# Reading an Antibody Interface on an H-NS Family Protein

Our target is an H-NS histone family protein from Bradyrhizobium sp. LHD-71, a relative of the bacterial proteins that bind and organize DNA. Our binder is an antibody Fv, VH plus VL, numbered sequentially along each chain. Every structure and binding effect here is computed; none has been measured.

Target: MNRQDLTRLSTDELWKIHEVVAEILASRILIEKQALDSKLSLLQQKGFSHNESSAPKSAGKREKRKYAKVLQKYRNPQDHSQTWSGRGKQPHWVAKLLKSGLKLDDLIIPQYRKMMKKAA

Starting design: VH: QVQLVQSGGGLVQPGGSLRVSCAASGFALLLYNMDWVRQAPGKGFEWVGRSRVIRLFVTTEYAASVRGRFTISRHTSEDLLYLELNTVKTEDTAVYFCARPPDEGLYPSDSEGIFGIWGQGTMVTVSS VL: DIQMTQSPSSVSASVGDRVIITCRASQGIYDALAWYQQKPGRAPRLLIYDADKLESGVPSRFSGRGSGTEFTLTINSLQPEDFATYYCQQYFDTTVTFGGGTKVEIK

Here is the predicted structure of the unmutated complex.
């Protein structure tokens, strides 16, 4: 997208693009910050002090029982065979799309969204 | 006023190539999903493919019958959508329509696959 | 692919009649169904989306209902401009598919 593409747009269309770009940038920066925070936490555990850790040792790891069938909430927009219920460990395809600047709400299956609104 | 004006098309021999164009007016093409749908003479409709936009990221999907032979592309500075038909077969003979979703909802995915605005159609005839 | 079966293939009706067109999906599609009207030599016109929602500018004599696998389009009090071919279409799957069409003709 070049400068001529942008100059042809109405004010309202430019504003919409601005909002999307700002949201994508904010999401990318947050993910990068989280990744850096994780690396710093590992360095603090490994190489710094034995005095006190910032987190308890007994992290709450809990295995959930399997259910026979779980409604899928999310799907990869490029490959509808890749779905996720929203429960358990986040799939790699979800993490990849979030890192690229998409939001989890962009991945919600439309029929699931409509079904949840009716249940309210 | 929102509209789609198509151009291109015509007669092409089997194995040949052709490009159909779709010009958007009254809206910014870069903000909308766009689909190609075809109708063989006297028949119903078959979906051809989609140029999807999610937060300005563009991806393409194709029906199995045309995958590897057809290409959907955008020329956003001109608000043009293209369908390039390559290695055409006689079964590709149809009127080709471009289509856009209706203006509704907070989530573009809610209107994916709904065709609210249609081009006038472009006839492509594959004949030797 | 999800197959869409439309019935009847044609209907002969008079102005003022009530016309009901049925569409069946080969699997559940929730309410991800649209209805279109097409006149000869023209592009289709969206009438109904999400099974029962009327598109802006479409007369209220058109209504849709259904969910899952069974859907209907109803035309209450058929008008002269309603003689056309009608198509259902699912958009639950990435590959959207259409019904075979129902031609509504003057009796």
């Amino acid at each position: 997208m070049n400068r001529q593409d942008l100059t042809r747009l109405s004010t309202d269309e430019l504003w919409k693009i601005h909002e999307v770009v700002a949201e994508i940038l904010a999401s990318r920066i947050l993910i990068e910050k989280q990744a850096l925070d994780s690396k710093l936490s590992l360095l603090q555990q490994k190489g710094f002090s034995h005095n006190e850790s910032s987190a308890p040792k007994s992290a709450g790891k809990r295995e959930k029982r399997k259910y026979a069938k779980v409604l899928q909430k999310y799907r990869n927009p490029q490959d509808h065979s890749q779905t996720w219920s929203g429960r358990g460990k986040q799939p790699h395809w979800v993490a990849k799309l979030l890192k690229s600047g998409l939001k989890l709400d962009d991945l919600i299956i439309p029929q699931y969204r409509k079904m949840m609104k009716k249940a309210a | 006023q929102v509209q789609l004006v198509q151009s291109g098309g015509g007669l092409v021999q089997p194995g040949g190539s052709l490009r159909v164009s779709c010009a958007a007016s009254g809206f910014a093409l870069l903000l909308y999903n766009m689909d190609w749908v075809r109708q063989a003479p006297g028949k119903g409709f078959e979906w051809v493919g989609r140029s999807r936009v999610i937060r300005l990221f563009v991806t393409t999907e194709y029906a199995a019958s045309v995958r590897g032979r057809f290409t959907i592309s955008r020329h956003t500075s001109e608000d043009l959508l293209y369908l390039e038909l390559n290695t055409v077969k006689t079964e590709d003979t149809a009127v080709y329509f471009c289509a856009r979703p209706p203006d509704e909802g907070l989530y573009p995915s809610d209107s994916e696959g709904i065709f609210g605005i249609w081009g006038q159609g472009t006839m492509v005839t594959v004949s030797s | 692919d999800i197959q869409m079966t439309q019935s009847p293939s044609s209907v002969s009706a008079s102005v003022g009649d009530r016309v009901i067109i049925t569409c069946r999906a080969s699997q559940g599609i929730y309410d991800a169904l649209a209805w279109y009207q097409q006149k000869p030599g023209r592009a289709p016109r969206l009438l109904i989306y999400d099974a029962d929602k009327l598109e802006s500018g479409v007369p209220s004599r058109f209504s849709g209902r259904g969910s899952g696998t069974e859907f209907t389009l109803t035309i209450n009090s058929l008008q002269p401009e309603d003689f056309a071919t009608y198509y259902c279409q699912q958009y639950f799957d990435t590959t959207v598919t259409f019904g075979g069409g129902t031609k509504v003709e003057i009796k």

How does the starting design sit? VH covers the target's helical stretch from D5 to I24 and reaches P77 and the L102–D106 region. Its L30, L31 and L56 meet nonpolar residues there, while R55 pairs with the target's E23 and D106. VL sits over the target's C-terminal end, where its D31 and D50 face K114. Each mutant below is compared with the parent, the best design so far.

## 1. VH R55→K + VH S111→D + VL T94→D

Problem: In CDR-H2, R55 forms salt bridges with the target's E23 and D106 and packs against V20, I24 and L102. S111 (CDR-H3) has no steady contact. T94 (CDR-L3) hydrogen-bonds to H80. Should we prioritize this triple substitution when choosing which binders to make?

Solution: Yes, prioritize it; predicted binding rises, and the mutant becomes the parent. K55 keeps both salt bridges, D111 still touches nothing steadily, and D94 trades H80 for a salt bridge with the target's R75. That new charge pair may help, though the whole pose also shifts.

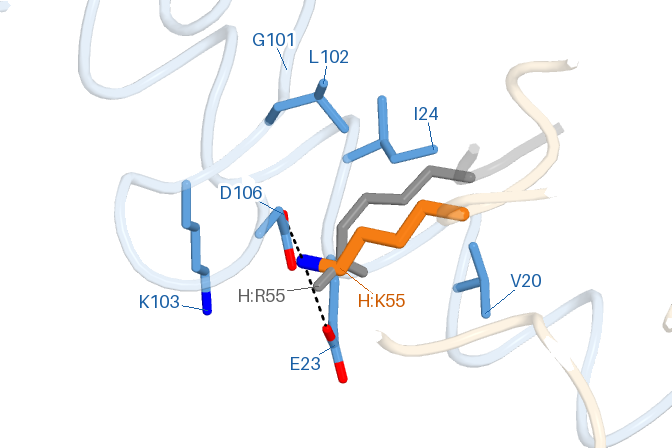
Close-up of VH R55→K near the target's E23, L102 and D106, with the old side chain gray, the new one orange and the target blue. Throughout, dashed lines are the polar contacts of just the one model drawn; the discussion ignores those that don't recur across predictions.

## 2. VH L30→M + VH L31→G + VH E104→W

Problem: In CDR-H1, L30 packs on the target's M1 and D5, and L31 on E13 and I17. In CDR-H3, E104 forms a salt bridge with K16. Does this substitution set affect how the binder binds?

Solution: It seems to: predicted binding weakens severely, and the parent stays. The model settles on no reliable placement, so new contacts can't be read. Glycine offers no side chain to cover I17 and tryptophan no charge for K16; either loss could contribute.

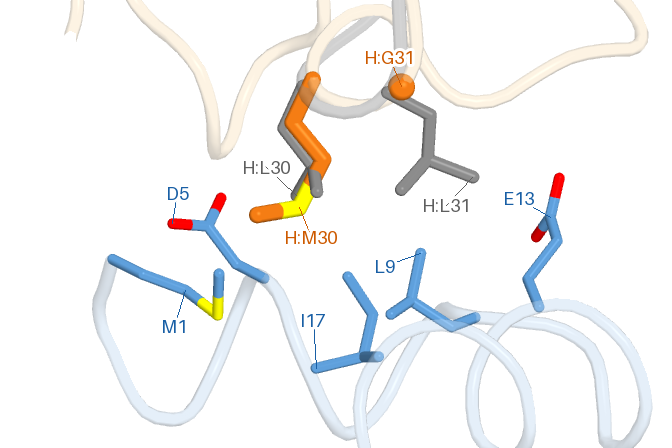
VH L30→M and L31→G near the target's M1, D5, E13 and I17, with the mutant laid onto the earlier design's pose.

## 3. VH A28→L + VH L56→N

Problem: A28 (CDR-H1) makes a backbone hydrogen bond to the target's E13, and L56 (CDR-H2) packs on I17 and V20. Does binding survive this pair intact?

Solution: No, it weakens by a wide margin in the prediction; the parent is kept. Again the modelled pose is too uncertain to interpret. Polar asparagine is probably a poor match for I17 and V20, but leucine at 28 may share the blame.

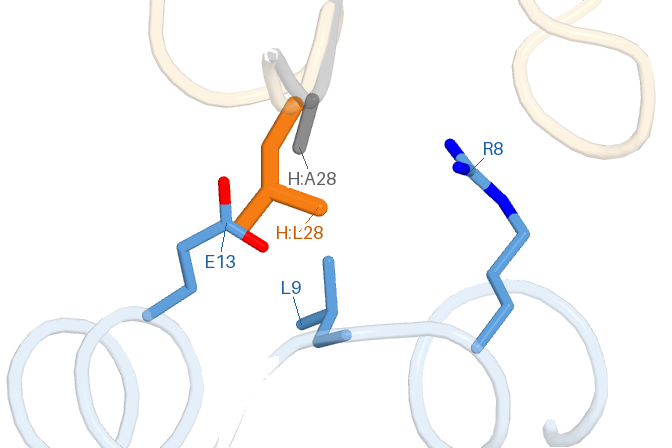
VH A28→L near the target's R8, L9 and E13, with the mutant laid onto the earlier design's pose.

## 4. VH I54→L + VH D103→K

Problem: I54 (CDR-H2) packs on the target's P77, while VH D103 (CDR-H3) touches nothing steadily. If the parent acquires both substitutions, which direction does binding move?

Solution: Upward, most likely; this mutant is predicted better and becomes the parent. L54 now packs on the target's D106 instead of P77, and VH K103 still has no steady contact. Those changes don't really explain the gain.

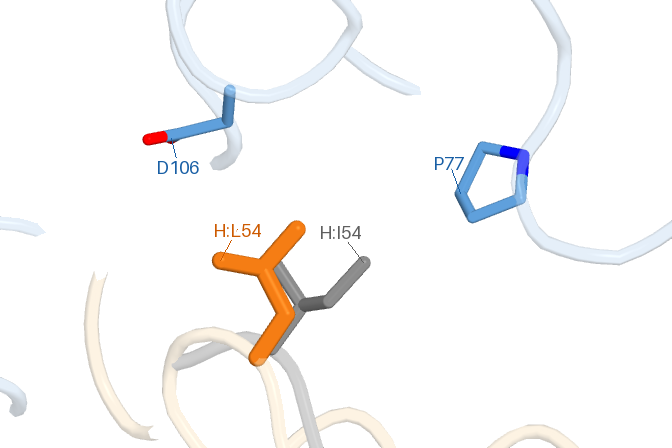
Close-up of VH I54→L with the target's P77 and D106.

## 5. VH E104→G + VH Y107→L

Problem: Both residues are in CDR-H3. E104 holds its salt bridge with the target's K16; Y107 packs on V20 and E23 and hydrogen-bonds to E23. Should this mutant be prioritized?

Solution: No, deprioritize it; predicted binding falls, and the parent remains. G104 only grazes K16, and L107 only grazes E23. Glycine can't supply the lost charge, nor leucine the hydrogen bond, which plausibly accounts for the drop.

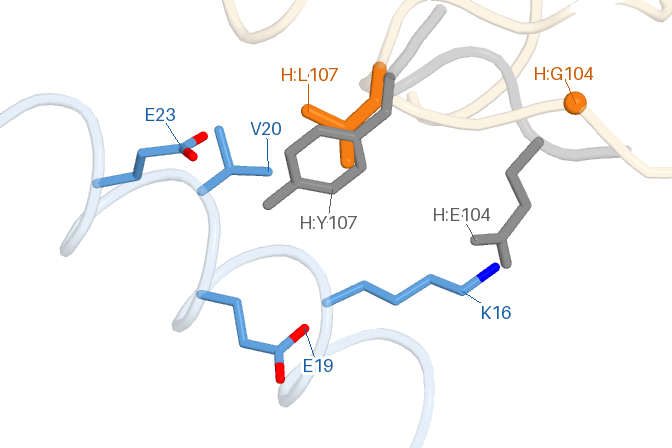
Close-up of VH E104→G and Y107→L near the target's K16, E19, V20 and E23.

## 6. VH A28→N + VH K55→Y

Problem: A28 makes slight contact with the target's L9 and E13. K55 bridges E23 and D106 and packs on V20 and L102. Does this pair affect how the binder binds?

Solution: It seems to: binding is predicted to weaken drastically, so the parent stays. No dependable pose emerges. Tyrosine has no positive charge for the two acids, a likely cost, although N28 came along too.

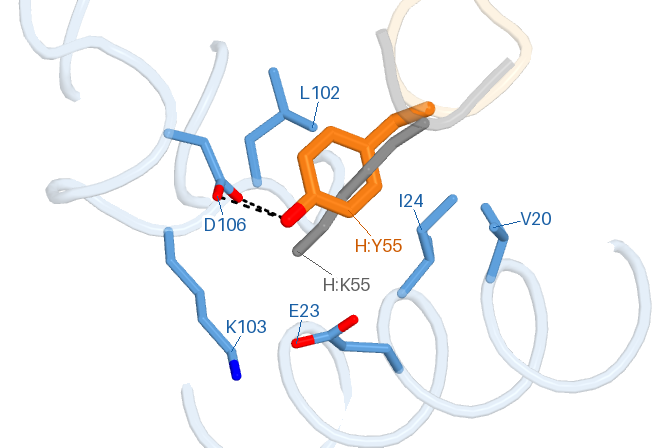
Close-up of VH K55→Y near the target's V20, E23, L102 and D106.

## 7. VH F57→M + VL D94→T

Problem: F57 (CDR-H2) packs on the target's S100 and L102; D94 (CDR-L3) has its salt bridge with R75. Does binding survive losing both?

Solution: Yes, roughly intact: the prediction shows little change, and the parent is retained. M57 moves to P77 and Q78, while T94 packs on P110. These new contacts may offset the lost charge pair.

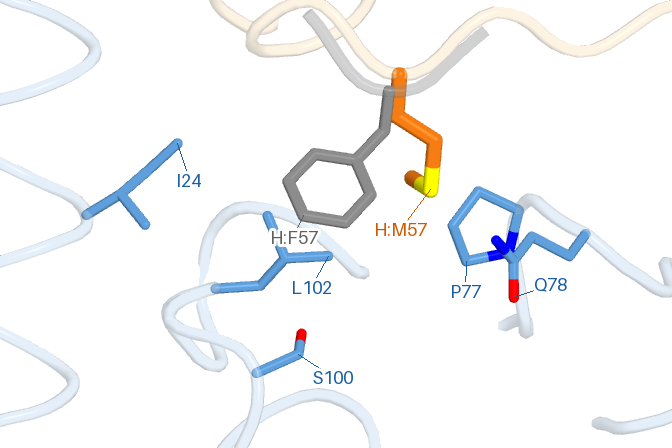
Close-up of VH F57→M with the target's P77, Q78, S100 and L102.

## 8. VH Y107→W + VH S109→G

Problem: Y107 still packs on the target's V20 and E23 and hydrogen-bonds to E23. S109, also in CDR-H3, has no steady contact. Which direction would binding move with both substitutions?

Solution: Upward, most likely; the mutant is predicted better and becomes the parent. W107 packs on E19, V20 and E23 without the hydrogen bond, and G109 brushes R113. Tryptophan's larger aromatic surface may help, even though D110 loses a salt bridge with K117.

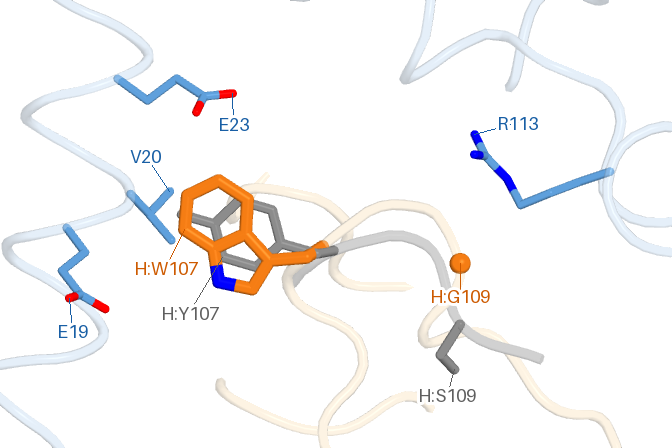
Close-up of VH Y107→W and S109→G near the target's E19, V20, E23 and R113.

## 9. VL D31→Q + VL Y91→Q

Problem: D31 (CDR-L1) forms a salt bridge with the target's K118. Y91 (CDR-L3) makes a backbone hydrogen bond to K114. Is there reason to prioritize this pair?

Solution: No particular reason; predicted binding is about unchanged, and the parent stays. Q31 replaces the salt bridge with a hydrogen bond to K118, and Q91 keeps its backbone bond. Polar glutamine apparently still suits the lysine.

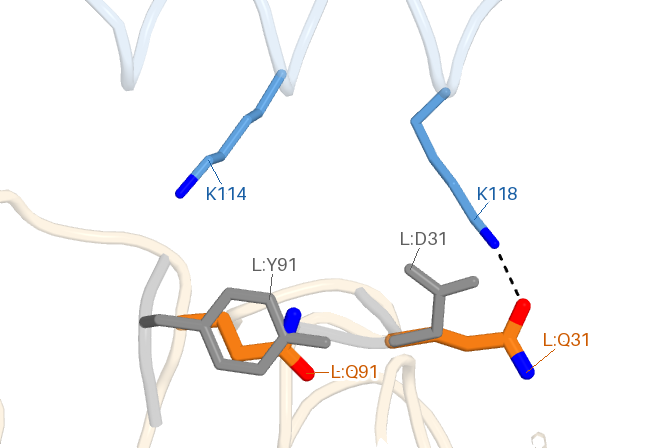
Close-up of VL D31→Q and Y91→Q with the target's K114 and K118.

## 10. VH F57→M + VH G116→D + VL Y91→N

Problem: F57 now packs on the target's P77, Q78, L97 and L102. G116 (CDR-H3) has no steady contact, and Y91 holds K114 through its backbone. Do these substitutions affect binding?

Solution: They seem to: predicted binding improves, and this mutant becomes the parent. M57 gives up only L97, D116 stays out of contact, and N91 keeps the backbone bond. Elsewhere, VH D110 regains its salt bridge with K117, a plausible benefit that can't be assigned to any one substitution.

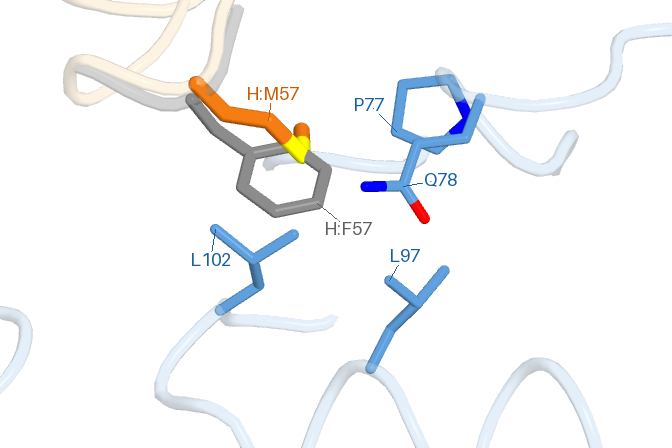
Close-up of VH F57→M with the target's P77, Q78, L97 and L102.

## 11. VH L106→F + VH E112→L + VL D31→L

Problem: In CDR-H3, L106 packs on the target's V20, and E112 packs on P110 and makes a backbone hydrogen bond to K114. VL D31 bridges K118. Does binding survive all three changes?

Solution: No, it is predicted to weaken greatly, and the parent stays. The pose can't be trusted. Leucine at VL 31 can't pair with K118's charge, one possible cause among three.

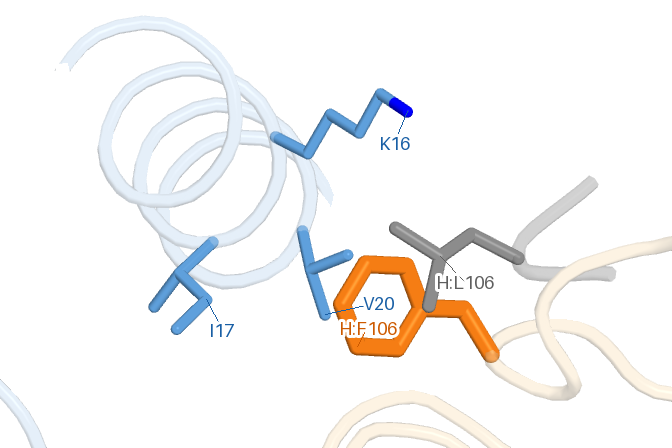
Close-up of VH L106→F with the target's K16, I17 and V20.

## 12. VL D50→G + VL F92→I

Problem: D50 (CDR-L2) lightly touches the target's K118, while F92 (CDR-L3) packs on Q111, K114 and M115. Which way does binding move if both change?

Solution: Downward, most likely, and by a lot; the parent holds its place. G50 makes no steady contact. I92 packs only on Q111, though its backbone bonds to R75. Losing the broad aromatic face may matter, with D50's loss a possible contributor.

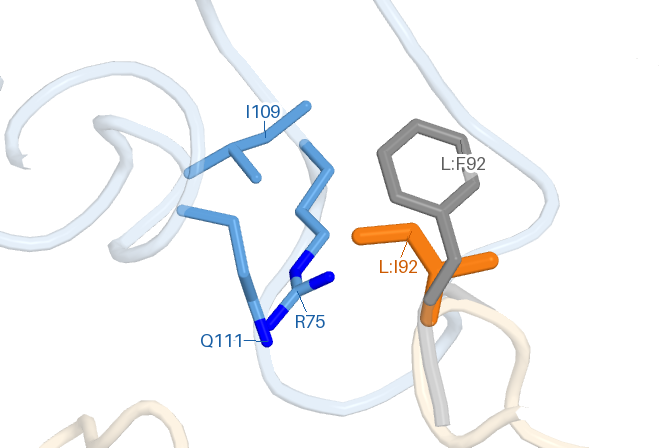
VL F92→I near the target's R75, I109 and Q111, with the old binder laid onto the new pose.

## 13. VH F27→W + VH R52→L + VL D50→P

Problem: F27 (CDR-H1) brushes the target's E13, R52 (CDR-H2) sits near the like-charged R75, and D50 brushes K118. Is this mutant worth prioritizing?

Solution: No, deprioritize it; predicted binding falls steeply, and the parent stays. W27 still brushes E13, while L52 and P50 touch nothing steadily. Such small contact changes don't explain so large a loss.

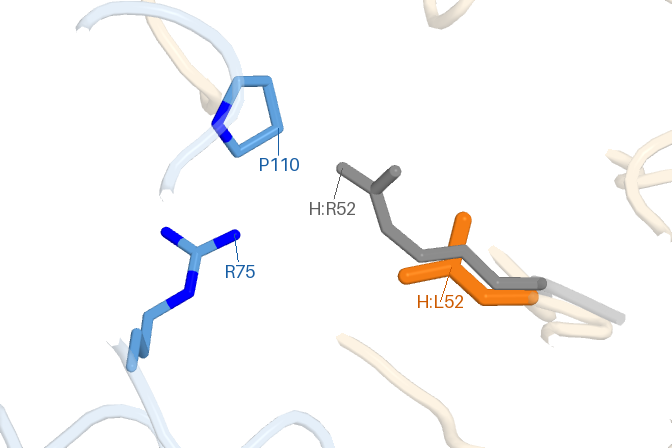
Close-up of VH R52→L with the target's R75 and P110.

## 14. VH L54→S + VL N91→G

Problem: L54 packs on the target's D106, and N91 makes its backbone hydrogen bond to K114. Does changing both affect how the binder binds?

Solution: It seems to: predicted binding weakens sharply, and the parent stands. No firm pose is available. Serine is smaller and more polar than leucine, so lost packing is a reasonable suspicion, but G91 can't be excluded.

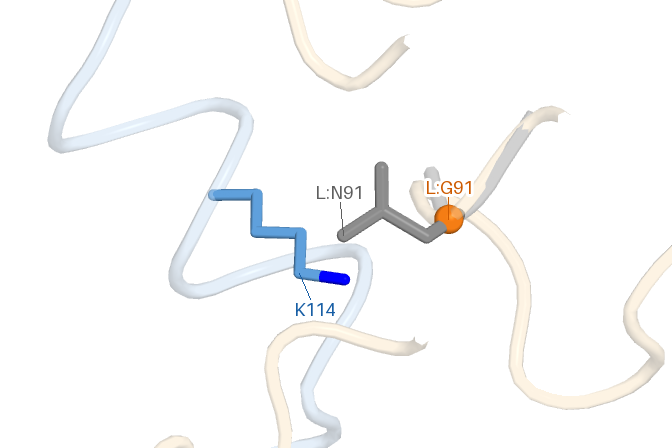
VL N91→G near the target's K114, with the mutant laid onto the earlier design's pose.

## The final design

The overall best is the mutant from problem 10, predicted to bind far better than the starting design. It carries VH I54→L, R55→K, F57→M, D103→K, Y107→W, S109→G, S111→D and G116→D, plus VL Y91→N and T94→D.

Final design: VH: QVQLVQSGGGLVQPGGSLRVSCAASGFALLLYNMDWVRQAPGKGFEWVGRSRVLKLMVTTEYAASVRGRFTISRHTSEDLLYLELNTVKTEDTAVYFCARPPKEGLWPGDDEGIFDIWGQGTMVTVSS VL: DIQMTQSPSSVSASVGDRVIITCRASQGIYDALAWYQQKPGRAPRLLIYDADKLESGVPSRFSGRGSGTEFTLTINSLQPEDFATYYCQQNFDDTVTFGGGTKVEIK

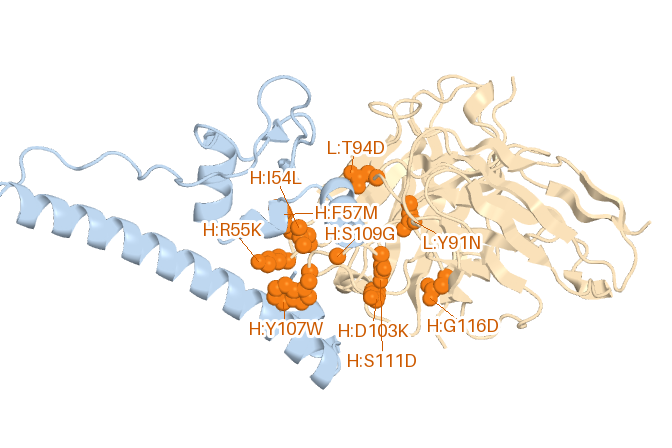
The whole final complex, with the target pale blue, the binder pale orange and the side chains that differ from the start as orange spheres.

## What does this target want from a binder?

The predictions favor a positive charge at VH 55, where arginine and lysine both reach the target's E23 and D106. They favor nonpolar side chains at VH 30, 31, 54, 56 and 106, beside the helix and D106, and a large aromatic at VH 107. VH 57 accepts phenylalanine or methionine.

Facing the target's lysines, acids suit VH 104 and 110; VL 31 also tolerates glutamine. VL 92 favors phenylalanine. VL 91 works through its backbone, so tyrosine, glutamine and asparagine all serve. Aspartate at VL 94 pairs with R75 but doesn't look essential.

What should we avoid? Uncharged replacements at VH 55 and 104, polar ones at VH 54 and 56, and changes to the small alanine at VH 28 all appear in weakened mutants. So do both replacements of VL D50, despite its slight contact. Because substitutions always came in groups, treat these as leanings, not isolated effects.